# Side-chain preferences of a minibinder against a Zhongshania cupin

## The target and its site

The target was a cupin domain-containing protein from Zhongshania, and the sequence used may represent a single domain of it.

Target sequence: MMTKHQIATECLVLGPDQSATPVSVSPSLYQDLDLRFNDFKQHNLVALHHFDSDWQRWEIHPHGEEMVMLLEGEITVVLETPFGEQCQKLSSAGDYVVIPRNTWHTARTNTLAKVLFITPGEGTQHRAGE

Starting binder, a helical protein of 64 residues: MREALREAIEALREEGGKEPSIDIRVLRIYGDSRDGFIEALSKAVERYPGSERLRRLLAAARRQ

The two are predicted to dock like this:
Amino acid sequence: MMTKHQIATECLVLGPDQSATPVSVSPSLYQDLDLRFNDFKQHNLVALHHFDSDWQRWEIHPHGEEMVMLLEGEITVVLETPFGEQCQKLSSAGDYVVIPRNTWHTARTNTLAKVLFITPGEGTQHRAGE
Amino acid sequence: MREALREAIEALREEGGKEPSIDIRVLRIYGDSRDGFIEALSKAVERYPGSERLRRLLAAARRQ
């Protein structure tokens, strides 16, 4: 039984058993994700995000690699590395990067960007940025 | 109520990042009703306890 879903209103959870489970965006989304999916161990979240300003925080995913794909607009993905910041501007629909595990990252834009993420959510941490 | 929704979305845009992006989406989907707006805004206030704007908007919404 196949039904149509819309990424703007439903995220998709990819599980360690290769399952794919749609989950409605709701006020309790993050709580539901933690409760239903074993604290997100070995799970990935496919979610659409819109941004029109720089992130105020840095983010890190200790246990997996993250895909960041531009669908509309432009956005610069920034990694903190031992050699300084590494930046990659995404500017054409379909441009994407893979962020290595356990790597602090943020994003910067001054225009509307629609961005699809596949995020290995277990153990995600945030840090104030500049 | 429409102005409160717009103000909440603006406050969340200033936070930036993936979590506020989802909170904005939730407000756009559920924020047309008072109960939906209050529920969504309550979760956002928990997530961004430093945002006085969000706290004031929540308090005002609960009084209506």

The site centred on target strand residues, including His49, Glu59, Glu66 and Phe117. It was bordered by a loop carrying Val25, Ser26 and Pro27, a helix carrying Leu29 and Tyr30, and another loop running from Asp52 to Gln56. All structures and effects described here came from computational prediction, and none was confirmed by experiment. Each design was made from, and compared with, the best sequence so far, called the parent sequence. Changes always refer to the binder.

## Target Arg57 and the surface around His49

Tyr48→Phe was predicted to help binding. Tyr48, in a binder loop, had made no consistent contact, whereas phenylalanine packed against target Arg57. Removing the hydroxyl may have let the ring settle more easily against the arginine side chain. Binder Glu19 also gained a hydrogen bond to target His126, although it came close to the like charge of target Glu59. This design became the parent sequence.

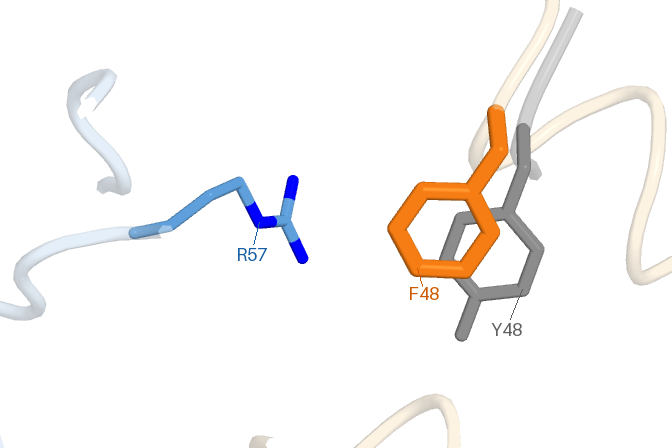
Tyr48→Phe beside target Arg57, with the old side chain in gray, the new one in orange and target residues in blue, as in all close-ups. In every panel, a dashed line is a polar contact in that particular model; the text goes by what most predictions agree on, which may be fewer bonds.

In the Ile22→Met + Gly50→Glu design, the modelled hold on the target was stronger. Ile22, in the second helix, had packed against target Leu29, Tyr30 and His49, and the longer, more flexible methionine kept these contacts while reaching Val25. Binder Ile29 also gained packing on that valine, while Glu19 lost a salt bridge to target Arg57. Loop position 50 made no lasting contact with either side chain. Fuller coverage of a hydrophobic patch was a plausible explanation, but the changes were not separated, and both were carried forward.

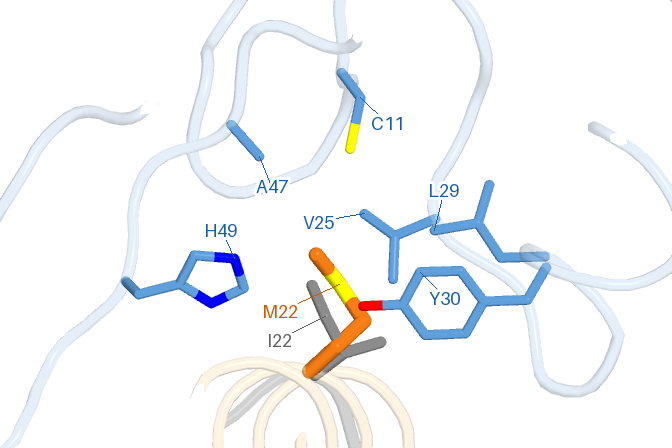
Ile22→Met among target Val25, Leu29, Tyr30 and His49.

## The target loops at Pro27 and Ser53

Glu14→Arg + Val26→Ser was predicted to bind far more loosely. In the parent sequence, Glu14 in the first helix only grazed target Ser53, Asp54 and Gln56, and Val26 in the second packed on target Ser26 and Pro27. The variant could not be placed reliably on the target, so there were no new contacts to explain the loss. It was discarded.

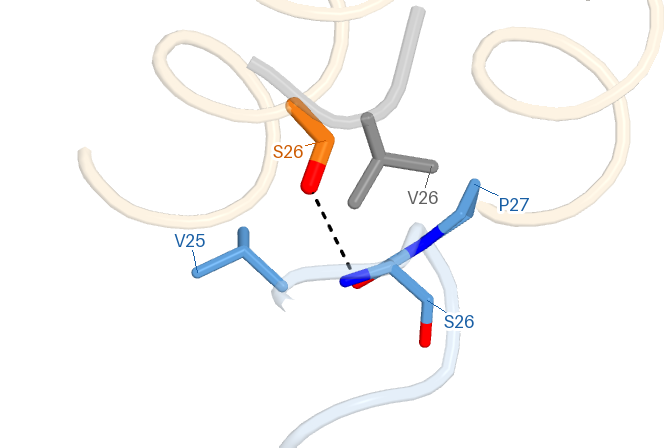
The Val26→Ser change near target Val25, Ser26 and Pro27.

Gly16→His + Lys43→Trp appeared to hurt predicted binding severely and was also dropped. Gly16, in the loop after the first helix, had scarcely met the target, whereas histidine packed on and hydrogen-bonded to target Ser53 and made a backbone bond with Gln56. In the third helix, tryptophan exchanged the lysine's hydrogen bond to target Gln31 for packing on Pro27, Ser28 and Gln31. However, binder Arg13 and Glu15 lost their backbone bonds to target Ser53 and Gln56. The new contacts may therefore have come at the cost of the existing backbone pairing.

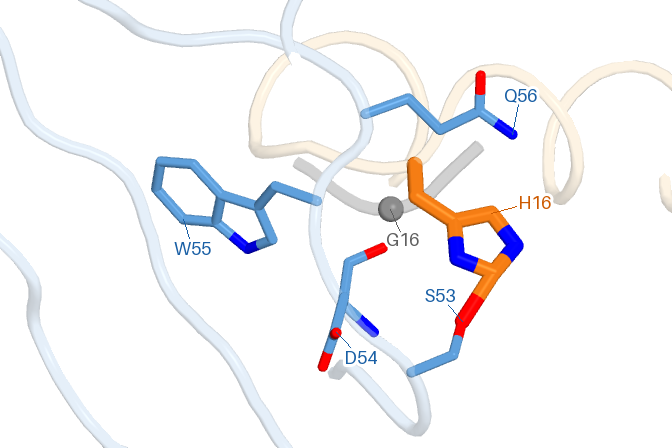
Gly16→His beside target Ser53, Asp54, Trp55 and Gln56.

With Val26→Ser alone, the computed hold was essentially unchanged, and the parent sequence was retained. The small, polar serine gave up the valine's packing on target Ser26 and Pro27, while binder Ala40 came to rest against the proline. This change was thus insufficient by itself to explain the earlier loss with Glu14→Arg.

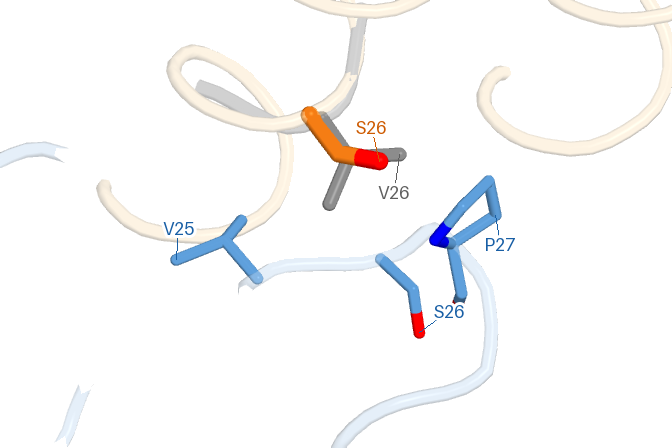
Val26→Ser facing target Val25, Ser26 and Pro27.

Gly16→Val was expected to bind much more loosely and was rejected. Glycine had lain lightly against target Ser53, Asp54 and Trp55, and the valine variant yielded no trustworthy complex. Taken with the histidine design, this suggested that the loop needed either the small size of glycine or a backbone conformation that other residues adopt poorly.

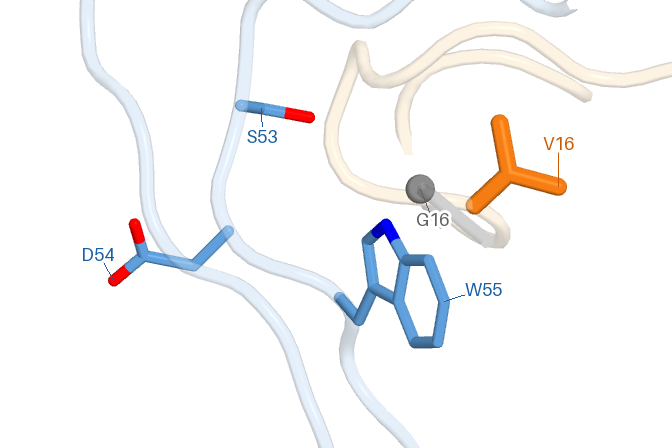
Gly16→Val laid onto the pose of the parent sequence, with target Ser53, Asp54 and Trp55.

Glu15→Ile + Val26→Ser seemed not to matter for predicted binding and was not adopted. At the end of the first helix, isoleucine preserved the backbone hydrogen bond that Glu15 had made with target Gln56, a bond that requires no particular side chain. Binder Ser26 packed on target Pro27 and hydrogen-bonded to the backbone of target Ser26, where the valine had only packed.

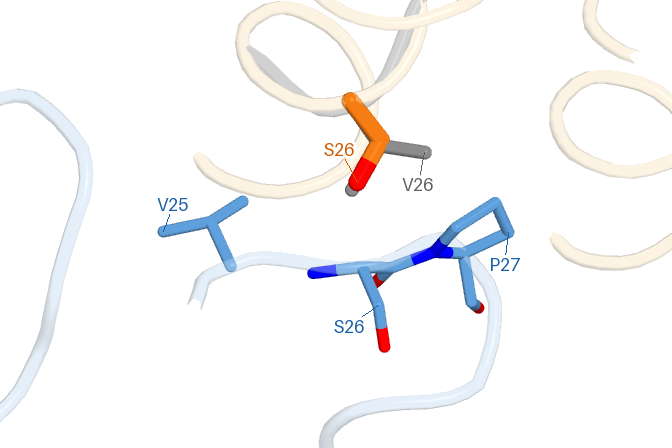
Val26→Ser alongside the target segment from Val25 to Pro27.

In the Glu15→Asp + Glu19→Gly design, the predicted hold was far weaker, so neither change was kept. Asp15 retained the backbone bond to target Gln56 and added a salt bridge to Arg57. Glycine at position 19, in the second helix, lost the glutamate's packing on target Tyr30 and its hydrogen bond to His126. Those losses, together with the tendency of glycine to destabilise helices, may have outweighed both the salt bridge and any relief of repulsion from target Glu59, although neither change was examined alone.

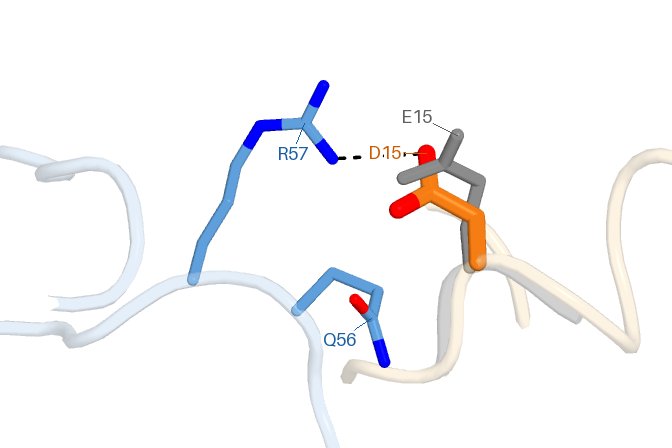
Glu15→Asp next to target Gln56 and Arg57.

## The flanks of the site, from target Ala8 to Asp52

Arg25→Val + Ile29→Arg was modelled to bind about as tightly as the parent sequence, which remained in place. Both positions lay in the second helix. Valine kept the packing of Arg25 on target Val25 but lost its hydrogen bonds to the backbone of Ala8 and Leu48. The new Arg29, replacing an isoleucine that had packed on target Val25, hydrogen-bonded to Ser24 and to the backbone of Thr9 and Val25. One arginine may have compensated for the other, since this long hydrogen-bond donor suits exposed backbone carbonyls.

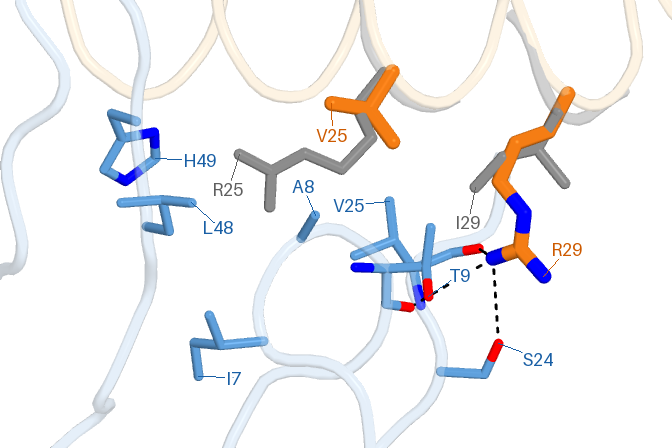
Arg25→Val + Ile29→Arg with target Ala8, Thr9, Ser24, Val25 and Leu48.

Arg13→Thr had no evident effect on computed binding and was not taken forward. This first-helix position lost its packing and salt bridge with target Asp52 but kept its backbone hydrogen bond to Ser53. The charge pair apparently contributed little, as is common for salt bridges exposed to water.

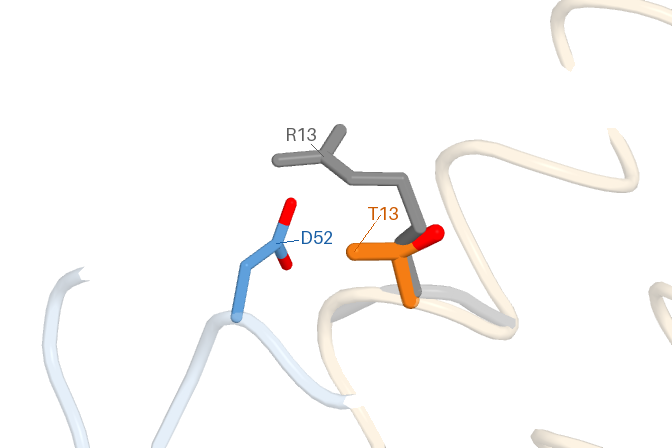
Arg13→Thr beside target Asp52.

With Glu14→Arg + Pro20→Ala, the predicted hold was stronger, and this design became the parent sequence. The contacts did little to explain the gain: Arg14 only brushed target Ser53, Asp54 and Gln56, as the glutamate had, and position 20 in the second helix stayed clear of the target. Elsewhere, binder Arg25 added a hydrogen bond to the backbone of target Ile7. A positive charge may have suited the nearby acidic loop, or alanine may have let the helix adjust, but neither change could be credited individually.

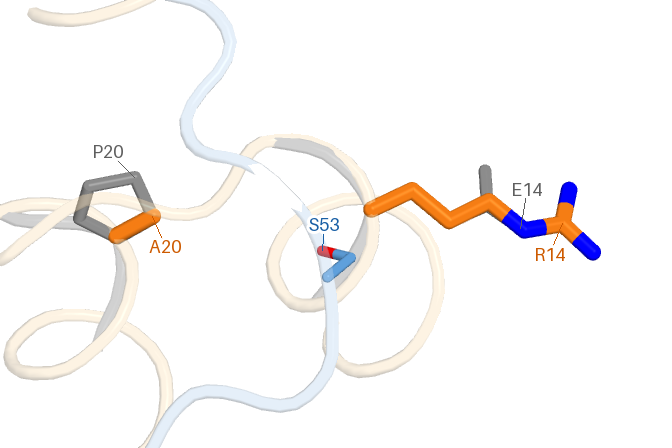
Glu14→Arg + Pro20→Ala, shown with target Ser53.

Val26→Ala was predicted to bind much like the new parent sequence and was set aside. Alanine lost contact with target Ser26 but still packed on Pro27, while binder Ala40 and Met22 gained packing on target Pro27 and Cys11, respectively. As with serine, neighbouring residues seemed able to make up for a smaller side chain.

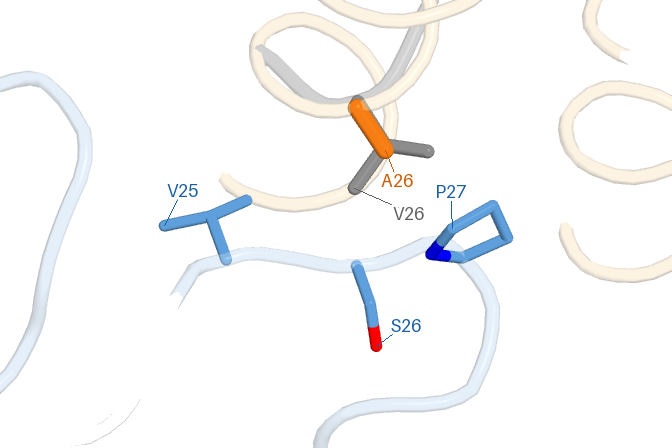
Val26→Ala against target Val25, Ser26 and Pro27.

## The pocket at target Glu59 and Glu66 and its surroundings

Lys18→Leu + Phe48→Glu did great harm to modelled binding and was discarded. Lys18, in the second helix, had packed against target His49, Trp55 and Phe117, formed salt bridges with Glu59 and Glu66, and hydrogen-bonded to His61 and Thr119. Leucine kept the packing but could not supply these side-chain polar bonds, probably leaving the acidic pocket without a compensating charge. Glu48 replaced ring packing on target Arg57 with a salt bridge, and binder Glu19 lost its bond to target His126. Loss of the lysine was the likelier cause, though it was not isolated.

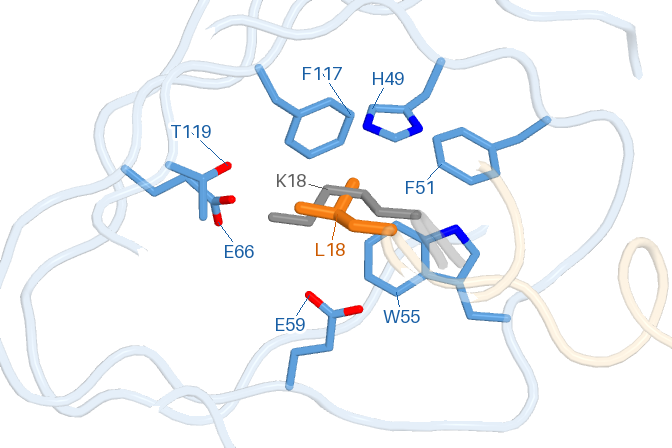
Lys18→Leu among target His49, Trp55, Glu59, Glu66, Phe117 and Thr119.

When Glu15→Ile + Val26→Ser was applied to the current parent sequence, the expected hold was again about the same, and the pair was not kept. Ile15 lost the glutamate's packing on target Gln56 but preserved the backbone bond, and binder Ser26 only skimmed the loop on which valine had packed. This design contained both Arg14 and Ser26, so their earlier poor showing together did not reflect a general incompatibility.

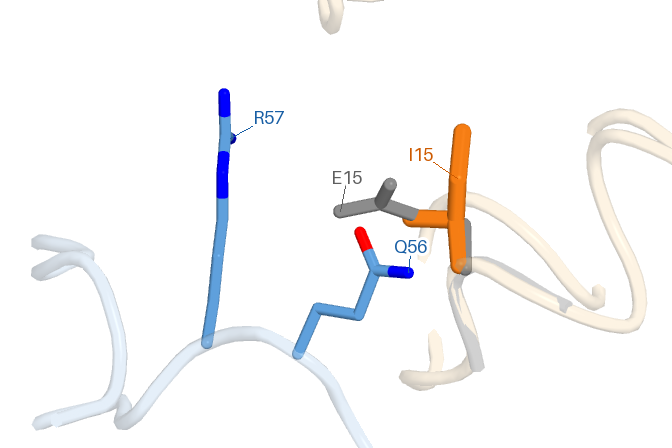
Glu15→Ile near target Gln56 and Arg57.

Met22→Leu + Phe48→Ser was computed to bind far more loosely and was rejected. Leucine still packed on target Val25, Leu29 and Tyr30 but no longer on His49, which both isoleucine and methionine had reached. Ser48 lost the packing on target Arg57, and a new salt bridge from binder Glu50 to that arginine evidently did not make up the difference. Either loss of packing, or both, could have been responsible.

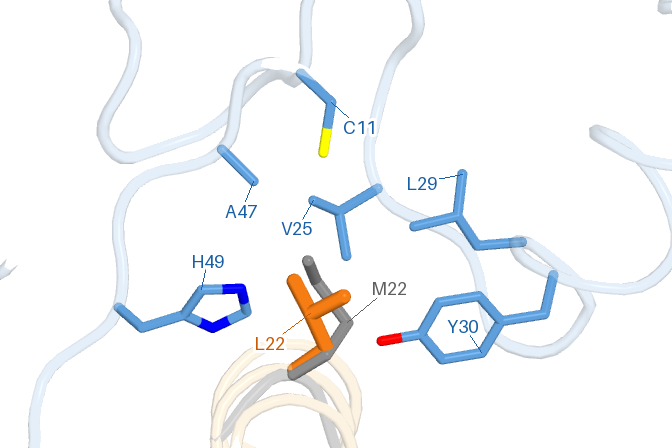
Met22→Leu among target Val25, Leu29, Tyr30 and His49.

Ile29→Arg alone seemed neutral for predicted binding, leaving the parent sequence as it was. Arginine exchanged the isoleucine's packing on target Thr9 and Val25 for a hydrogen bond to the Val25 backbone, and binder Arg25 lost its packing on target Ala8. The polar and nonpolar contacts appeared to be of similar worth here.

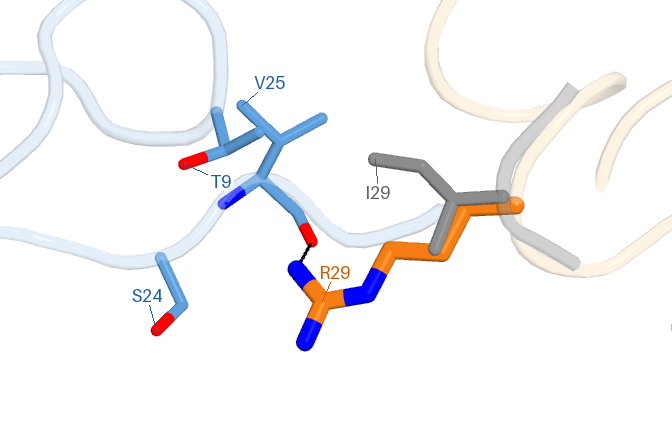
Ile29→Arg beside target Thr9, Ser24 and Val25.

In the Arg25→Met + Glu39→Lys design, the modelled hold was weaker, and the changes were dropped. Methionine made only glancing contact and lost the arginine's hydrogen bonds to the backbone of target Ile7, Ala8 and Leu48. Lys39, in the third helix, packed on target Pro27 as the glutamate had. Valine had been tolerated at position 25 when Arg29 accompanied it, so the absence of any arginine here may have mattered, although the charge reversal at position 39 could also have contributed.

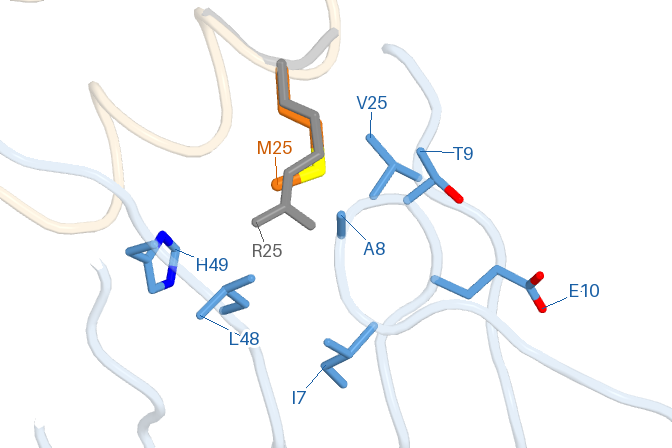
Arg25→Met with target Ile7, Ala8, Val25 and Leu48.

## What the target favored

The best design carried Glu14→Arg + Pro20→Ala + Ile22→Met + Tyr48→Phe + Gly50→Glu. It had a confidently modelled interface and was predicted to bind far better than the starting binder.

Final sequence: MREALREAIEALRREGGKEASMDIRVLRIYGDSRDGFIEALSKAVERFPESERLRRLLAAARRQ

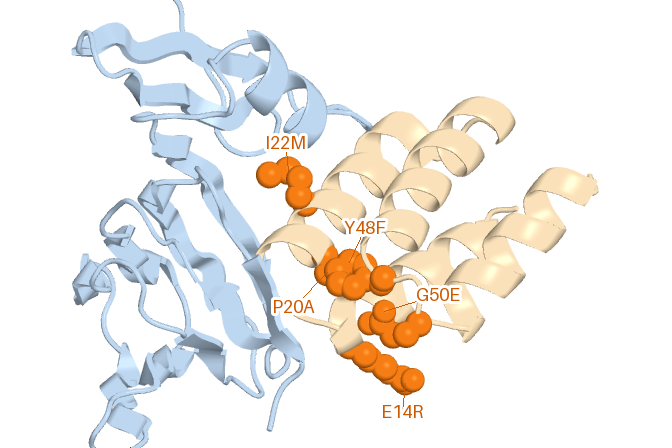
The final complex, with the target in pale blue, the binder in pale orange and the side chains that differ from the start as orange spheres.

The predictions favored an interface built on the binder's second helix. Lys18 supplied a long, positive side chain for the pocket at target Glu59 and Glu66, Glu19 engaged target Tyr30 and His126, and Ser21, which was never varied, hydrogen-bonded to target His49 and the backbone of His50. Position 22 was best served by a hydrophobic side chain spanning target Val25 to His49, as methionine did, and an arginine at position 25, or perhaps 29, suited the exposed target backbone. Outside this helix, the predictions favored glycine at position 16 and phenylalanine at position 48, against target Arg57. Arg14, Ala20 and Glu50 were favored only as members of pairs.

Binder positions 13, 15, 26 and 29 tolerated substitution in most of the designs that varied them, the first two apparently because they bound largely through their backbone. The clearest thing to avoid was a bulky side chain at position 16. On evidence from paired changes, the predictions also argued against removing the charge of Lys18, placing glycine at position 19, or giving up packing at positions 22 and 48. New salt bridges to target Arg57 rescued none of these designs.